Q: A lone histidine sits among methionines, leucines and acidic residues at a site on an Fe-S cluster protein from candidate phyla bacteria. The binder is a nanobody, numbered sequentially rather than by antibody convention.

Target: MAILSADVYKEMILDLYKNPLHRGVLDPCDVWHRDGSMFCGDDITIFIRFGKGKIIEDISHSGHGCAISQAAVSLLTEHVKKKTKDDALHITNEQMVAMLGIPISPARMGCALLGLKALRGALEKET

Starting binder: EVQLVESGGGLVQAGGSLRLSCVASGISVSDLPFAWYRQPPGNERDWVATILNSYKHYADSVKGRFTVSRDNAKNTLYLQMNSLEPEDTATYYCWDTFRKIWGQGTLVTVSS

Computed backbone of the complex, before any changes:
């Protein structure tokens, strides 16, 4: 199986850090949830507005974090927009890491998964 | 059975263009992350481009020359390659990021 070059995927992560997708506060929104990293000041807030059929009609994120956490939440929010709540809840940690396209060390795993944790928290508030 | 089948490779003169296709079966190309990779002769596979819904990003070596796209009705991903250079010679693969499935590849040879 071919292995991706870390330098090439670093370009994508840096691009998303400089030019994030879906960044901002969503007002009005139906639910929001904030999560943070236990080792640094990283935090991510996810905002969601639902449409018919529990479709994620619009989604955004705000906060601060390392390039990995910010790139991850950009990709995640792009992926789940226009999906159902149920589809979004089925995203696995492995899938979130796969979207980054680089190996993620144990020390950086919390950064890679912070946006997904915040997304799950927001989705749990929708009844 | 999930399959990805690339086509459209061939021999082309430097400065020319090719469009590669990746036809998926057993899965939908819509709403999933896909990528194009290439493997130059005797080298490892290098990332070329990523497509996730409307987000597209390209390796610096191909930026401005290559365009990735998707046709959901035909369940097909495309890689439009313009202004080809001999350094673009490689076997090109499409990649299903979530299922970790490669296509068989299609060879592109760019002659000077």
């Amino acid at each position: 199986m071919a292995i991706l070059s870390a330098d090439v995927y670093k370009e994508m992560i840096l691009d998303l850090y400089k030019n994030p997708l879906h960044r901002g506060v969503l007002d009005p929104c139906d639910v929001w949830h904030r999560d943070g990293s236990m080792f640094c000041g990283d935090d991510i807030t996810i905002f969601i507005r639902f449409g018919k059929g529990k479709i994620i009609e619009d989604i955004s994120h705000s906060g601060h974090g390392c390039a990995i956490s910010q790139a991850a939440v950009s990709l995640l929010t792009e992926h789940v927009k226009k999906k159902t709540k149920d589809d979004a809840l089925h995203i696995t940690n492995e899938q979130m890491v796969a979207m980054l396209g680089i190996p993620i060390s144990p020390a950086r795993m919390g950064c890679a998964l912070l946006g997904l944790k915040a997304l799950r928290g927001a989705l749990e508030k929708e009844t | 059975e999930v399959q990805l089948v690339e086509s459209g490779g061939g021999l082309v003169q430097a400065g020319g263009s090719l469009r590669l296709s990746c036809v998926a079966s057993g899965i939908s190309v819509s709403d999933l992350p896909f990528a194009w990779y290439r493997q130059p002769p005797g080298n490892e596979r290098d990332w070329v481009a990523t497509i996730l819904n409307s987000y597209k990003h390209y390796a610096d070596s191909v930026k401005g020359r290559f365009t990735v796209s998707r046709d959901n009705a035909k369940n097909t991903l495309y890689l439009q390659m313009n202004s080809l250079e001999p350094e673009d010679t490689a076997t090109y693969y499409c990649w299903d990021t979530f299922r970790k499935i490669w296509g068989q590849g299609t060879l592109v040879t760019v002659s000077s």

How are substitutions judged?

A: Each trial alters the parent sequence, the best binder so far, and is compared with it. All structures and outcomes are predictions, not measurements.

Q: Binder Asp31, in CDR1, grazes target His79 and Lys83. Is predicted binding lower or higher after D31Q?

A: Neither; essentially the same, so Asp31 stays. The binder docks differently, with Gln31 touching target Leu16 and hydrogen-bonding to Asp15 and the Asn19 backbone.

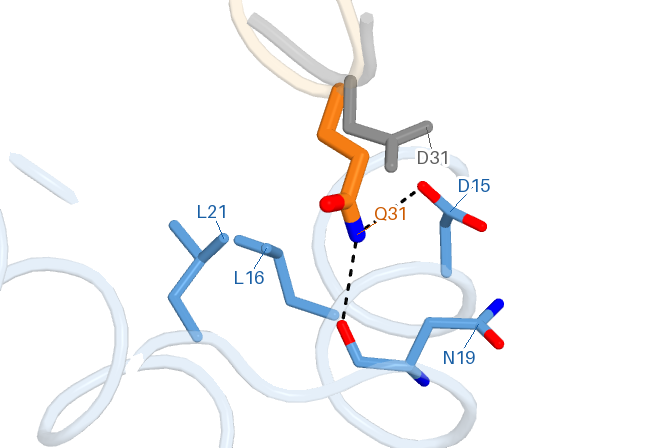
D31Q near target Asp15, Leu16 and Asn19, with the old binder overlaid on the new pose (old side chain gray, new orange, target blue). In every panel, a dashed line is a polar contact in that particular model; the discussion ignores those that don't recur across predictions.

Q: In CDR3, Phe98 rests against target His79, Gln95 and Met99, while Lys100 brushes target Met1. True or false: F98M+K100Q is predicted to outperform the parent sequence.

A: False, it falls far short. Met98 keeps the same partners, Gln100 skims target Ala98, and binder Thr97 gains target Met99. The aromatic ring may matter, but neither substitution is isolated.

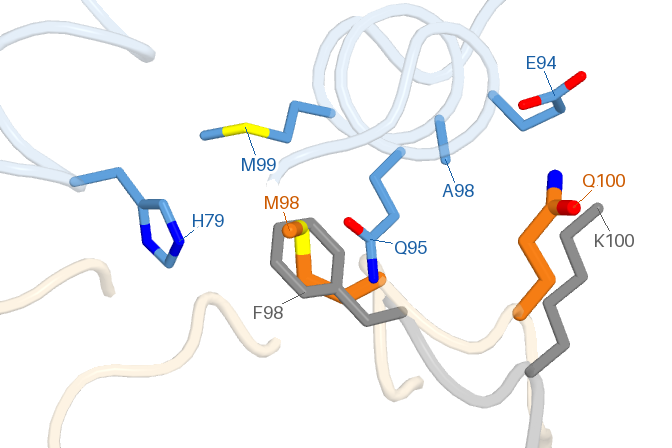
F98M+K100Q near target His79, Gln95, Ala98 and Met99.

Q: Pro33, in CDR1, lightly touches target His79 and Met99. What's the predicted effect of P33G on binding?

A: Negative, strongly. No reliable docking emerges, perhaps because glycine loosens a loop that proline stiffens.

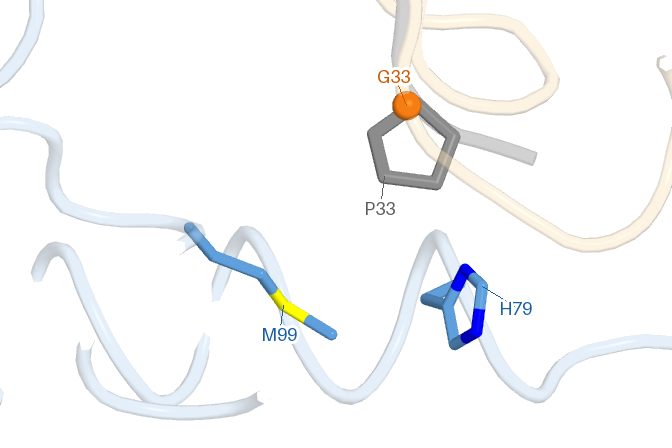
P33G beside target His79 and Met99.

Q: His57, in CDR2, contacts target Met12 and hydrogen-bonds to Asp15. Is modelled binding lower or higher after H57R?

A: Lower. Arg57 forms salt bridges with target Glu11 and Asp15, but binder Tyr55 loses target Leu75 and binder Thr97 loses target Ala98. Accommodating arginine may disturb packing elsewhere.

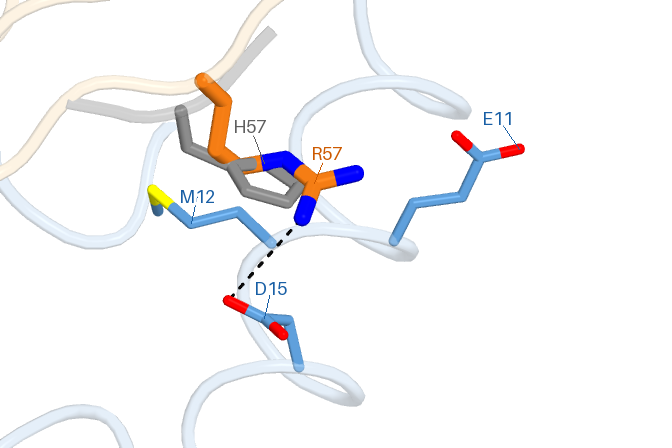
H57R with target Glu11, Met12 and Asp15.

Q: True or false: D31N, replacing the aspartate that skims target His79 and Lys83, is expected to improve binding.

A: False, it does much worse. The binder repositions, with Asn31 against target Leu21. The contacts don't explain why glutamine is tolerated and asparagine isn't.

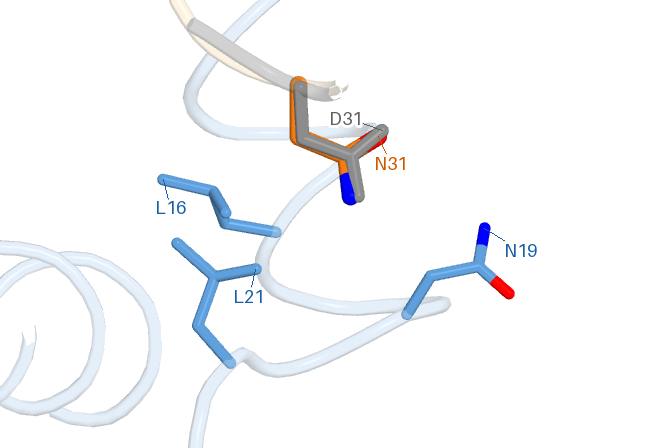
D31N near target Leu16, Asn19 and Leu21, with the old binder overlaid on the new pose.

Q: Asn53, in CDR2, leans on target Glu78 and hydrogen-bonds to its backbone. What's the predicted effect of N53A?

A: Negative. Alanine still touches Glu78 but loses the hydrogen bond, the likely cost.

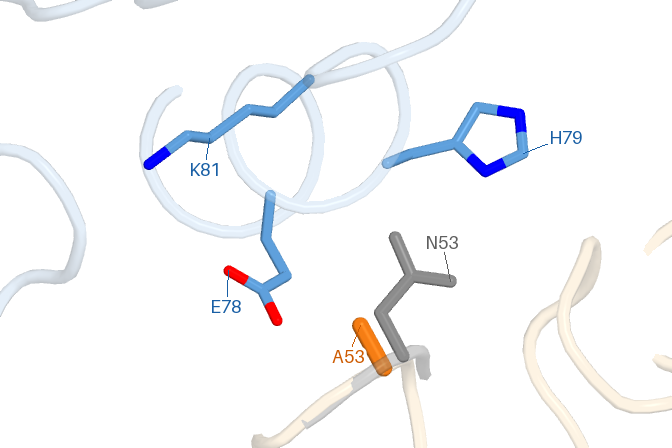
N53A near target Glu78, His79 and Lys81.

Q: Binder Asp31 and Pro33 graze target His79, plus Lys83 and Met99 respectively. Is computed binding lower or higher after D31W+P33D?

A: Far lower, with no dependable placement. Losing proline may contribute, though either substitution could be responsible.

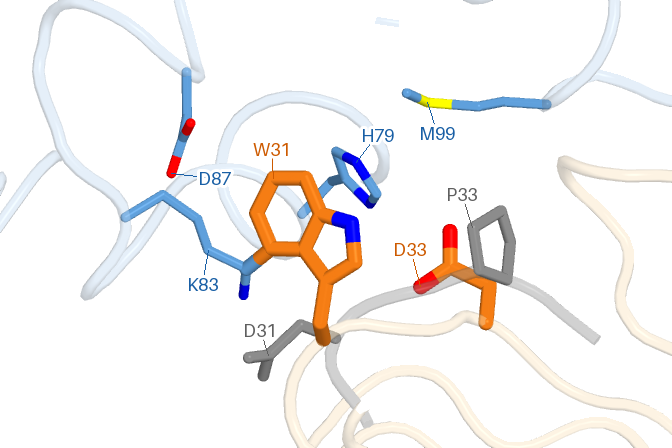
D31W+P33D near target His79, Lys83 and Met99.

Q: True or false: P33S, at that same light contact with target His79 and Met99, is predicted to beat the parent sequence.

A: False, it underperforms. Ser33 makes no lasting target contact and probably shapes the loop less firmly.

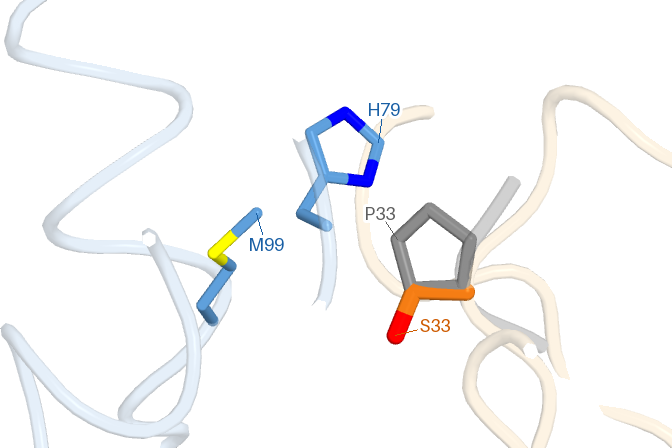
P33S beside target His79 and Met99.

Q: Tyr55, in CDR2, nestles against target Met12, Leu16, Leu21 and Leu75, and hydrogen-bonds to Asp15. What's the predicted effect of Y55F?

A: Positive, and it joins the parent sequence. Phe55 keeps the hydrophobic contacts and adds target Glu78, while binder Lys63 forms a salt bridge with target Asp15. This greasy patch seems to need the ring more than the hydroxyl.

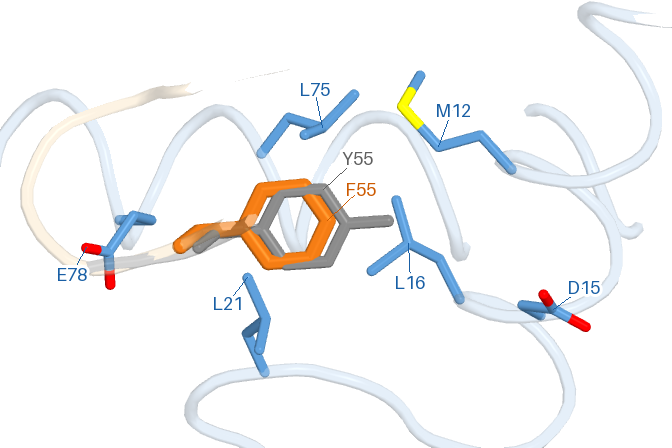
Y55F among target Met12, Asp15, Leu16, Leu21, Leu75 and Glu78.

Q: Binder Pro33 brushes target His79 and Met99; binder His57 engages target Met12 and Asp15. Is predicted binding lower or higher after P33G+H57Y?

A: Much lower, without a convincing complex. P33G is already damaging alone, so tyrosine's effect remains unknown.

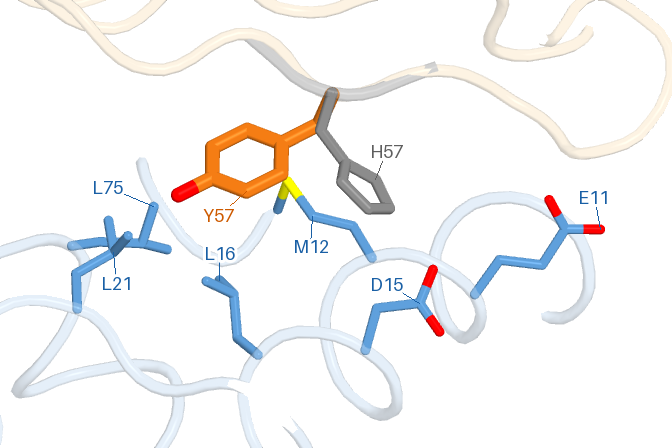
H57Y near target Met12 and Asp15, with the variant overlaid on the earlier pose.

Q: True or false: P33F, enlarging the residue that skims target His79 and Met99, is expected to bind better.

A: False, it is far worse. Phe33 presses on target Met99, but binder Trp47, Asp60 and Lys63 lose interactions with target Tyr9, Glu11 and Asp15 respectively. Added bulk or altered loop shape may shift the framework.

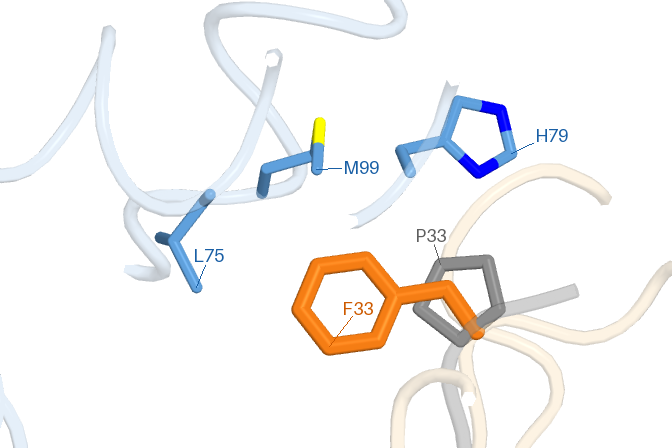
P33F near target Leu75, His79 and Met99.

Q: Thr50, in CDR2, just reaches target Tyr9 and Met12. What's the computed effect of T50E?

A: Sharply negative, with no settled docking. A carboxylate probably suits these largely nonpolar neighbours poorly.

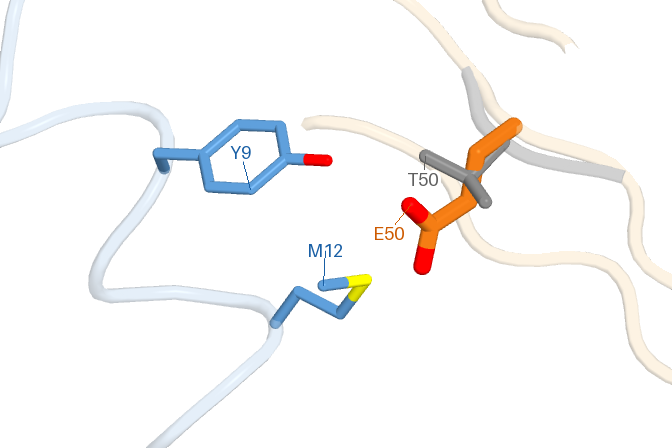
T50E near target Tyr9 and Met12, overlaid on the earlier pose.

Q: Leu52, in CDR2, lies against target Leu75, Glu78 and His79. Is predicted binding lower or higher after L52D?

A: Higher, so it is carried forward. Asp52 hydrogen-bonds to target His79, and binder Asn53 gains a bond to that histidine's backbone. These directed polar contacts apparently outweigh leucine's broader packing.

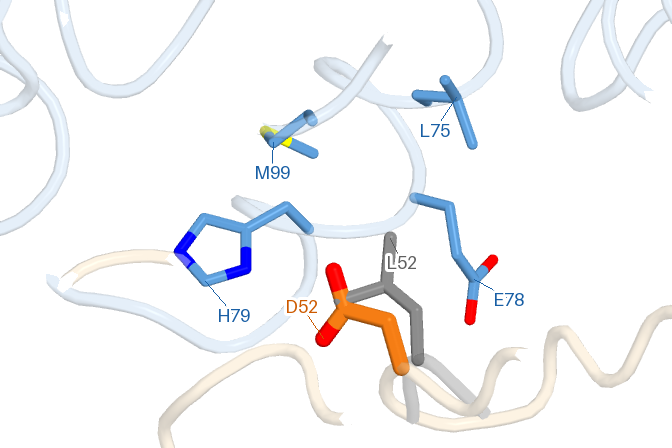
L52D with target Leu75, Glu78 and His79.

Q: Binder Asn53 bonds to the backbones of target Glu78 and His79, and binder Ser54's backbone bonds to that glutamate. True or false: N53G+S54Q is predicted to outperform the parent sequence.

A: False, it falls far behind and has no trustworthy placement. Losing asparagine's bonds is a plausible cause, though S54Q may contribute.

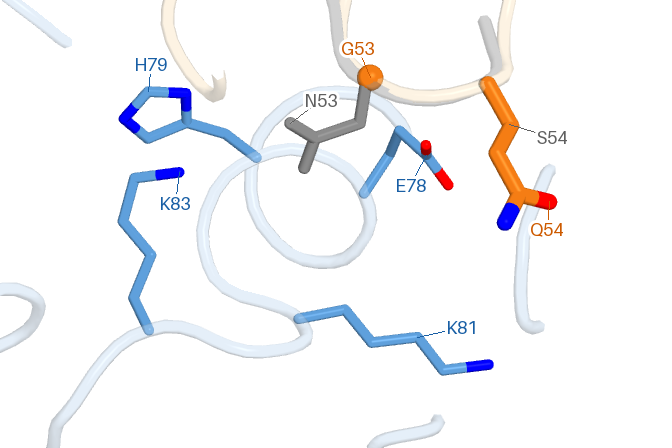
N53G+S54Q near target Glu78 and His79, overlaid on the earlier pose.

Q: In CDR3, Thr97 meets target Ala98, and Phe98 covers target His79, Gln95 and Met99. What's the modelled effect of T97F+F98Q?

A: Very negative, leaving the docking uncertain. Crowding at position 97 or losing the ring at 98 could explain it.

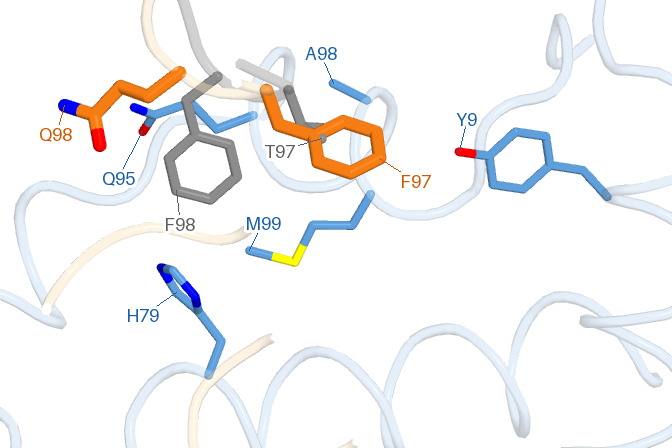
T97F+F98Q near target His79, Gln95, Ala98 and Met99.

Q: Ser28, in CDR1, has no consistent target contact; binder His57 touches target Met12 and bonds to Asp15. Is predicted binding lower or higher after S28D+H57A?

A: Higher, and both enter the parent sequence. Asp28 has no steady partner either, and Ala57 keeps only target Met12. The contacts don't explain the gain, and neither substitution can be credited alone.

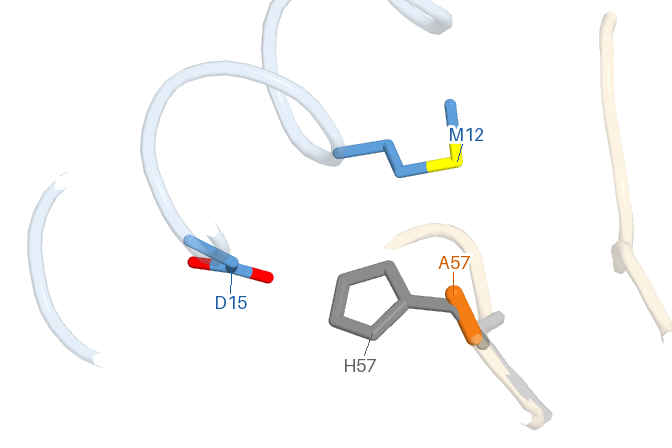
H57A beside target Met12 and Asp15.

Q: Binder Pro33 now grazes only target His79. True or false: P33T is expected to strengthen binding.

A: False, it does far worse, with no clear docking. Again, proline's backbone constraint seems important.

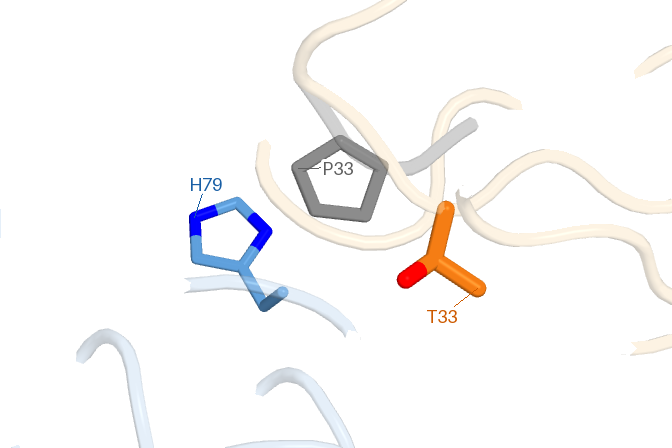
P33T beside target His79.

Q: Binder Phe98 still sits on target His79, Gln95 and Met99. What's the predicted effect of F98E?

A: Heavily negative, and no reliable complex forms. A charged side chain probably cannot replace the ring's packing against histidine and methionine.

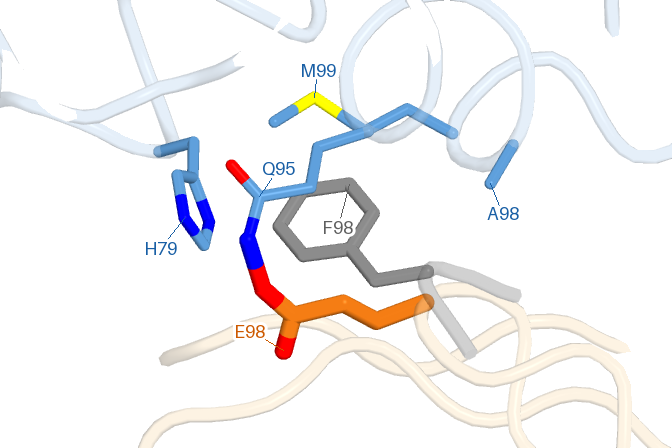
F98E near target His79, Gln95 and Met99.

Q: Binder Asn53 still bonds to the backbones of target Glu78 and His79. Is computed binding lower or higher after N53E?

A: Far lower, with the placement unresolved. Glutamate's side chain cannot donate hydrogen bonds as asparagine's does, and target Glu78 may repel it.

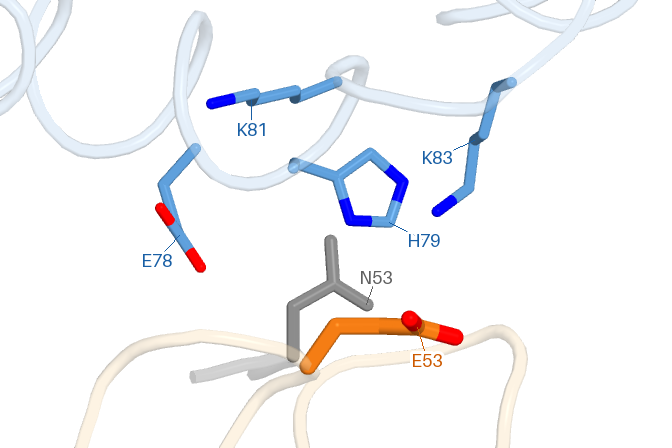
N53E near target Glu78 and His79, overlaid on the earlier pose.

Q: Which design comes out best overall?

A: The one carrying S28D+L52D+Y55F+H57A, predicted to bind far better than the start, with a confidently modelled interface.

Final binder: EVQLVESGGGLVQAGGSLRLSCVASGIDVSDLPFAWYRQPPGNERDWVATIDNSFKAYADSVKGRFTVSRDNAKNTLYLQMNSLEPEDTATYYCWDTFRKIWGQGTLVTVSS

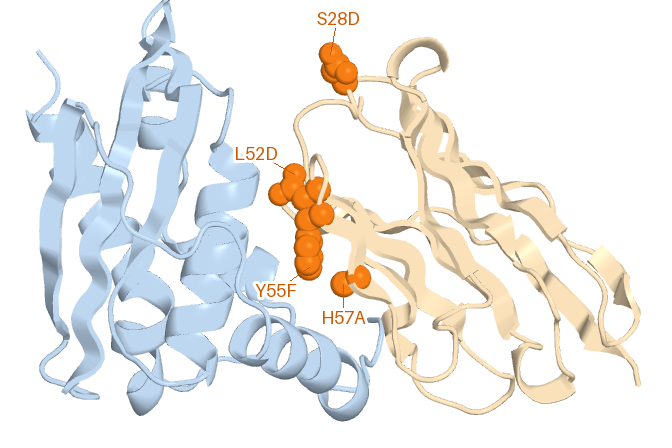
The final complex, target pale blue and binder pale orange, with side chains that differ from the start as orange spheres.

Q: What does this target want from a binder?

A: The predictions favor two aromatic anchors: Phe55 on target Met12, Leu16, Leu21 and Leu75, and Phe98 on target His79, Gln95 and Met99. They also favor short polar side chains, with Asp52 bonding to target His79 and Asn53 to the target backbone at Glu78 and His79.

The framework contributes too. Its Trp47 covers target Val8, Tyr9 and Met12, its Lys63 pairs with target Asp15, and its Tyr37, Glu44, Arg45 and Trp102 hold the target's N-terminal stretch.

Elsewhere in the binder, the predictions favor keeping Pro33 despite its slight contact, and alanine at 57, at least alongside Asp28. They argue against asparagine at 31, arginine at 57, and glutamate at 50, 53 or 98.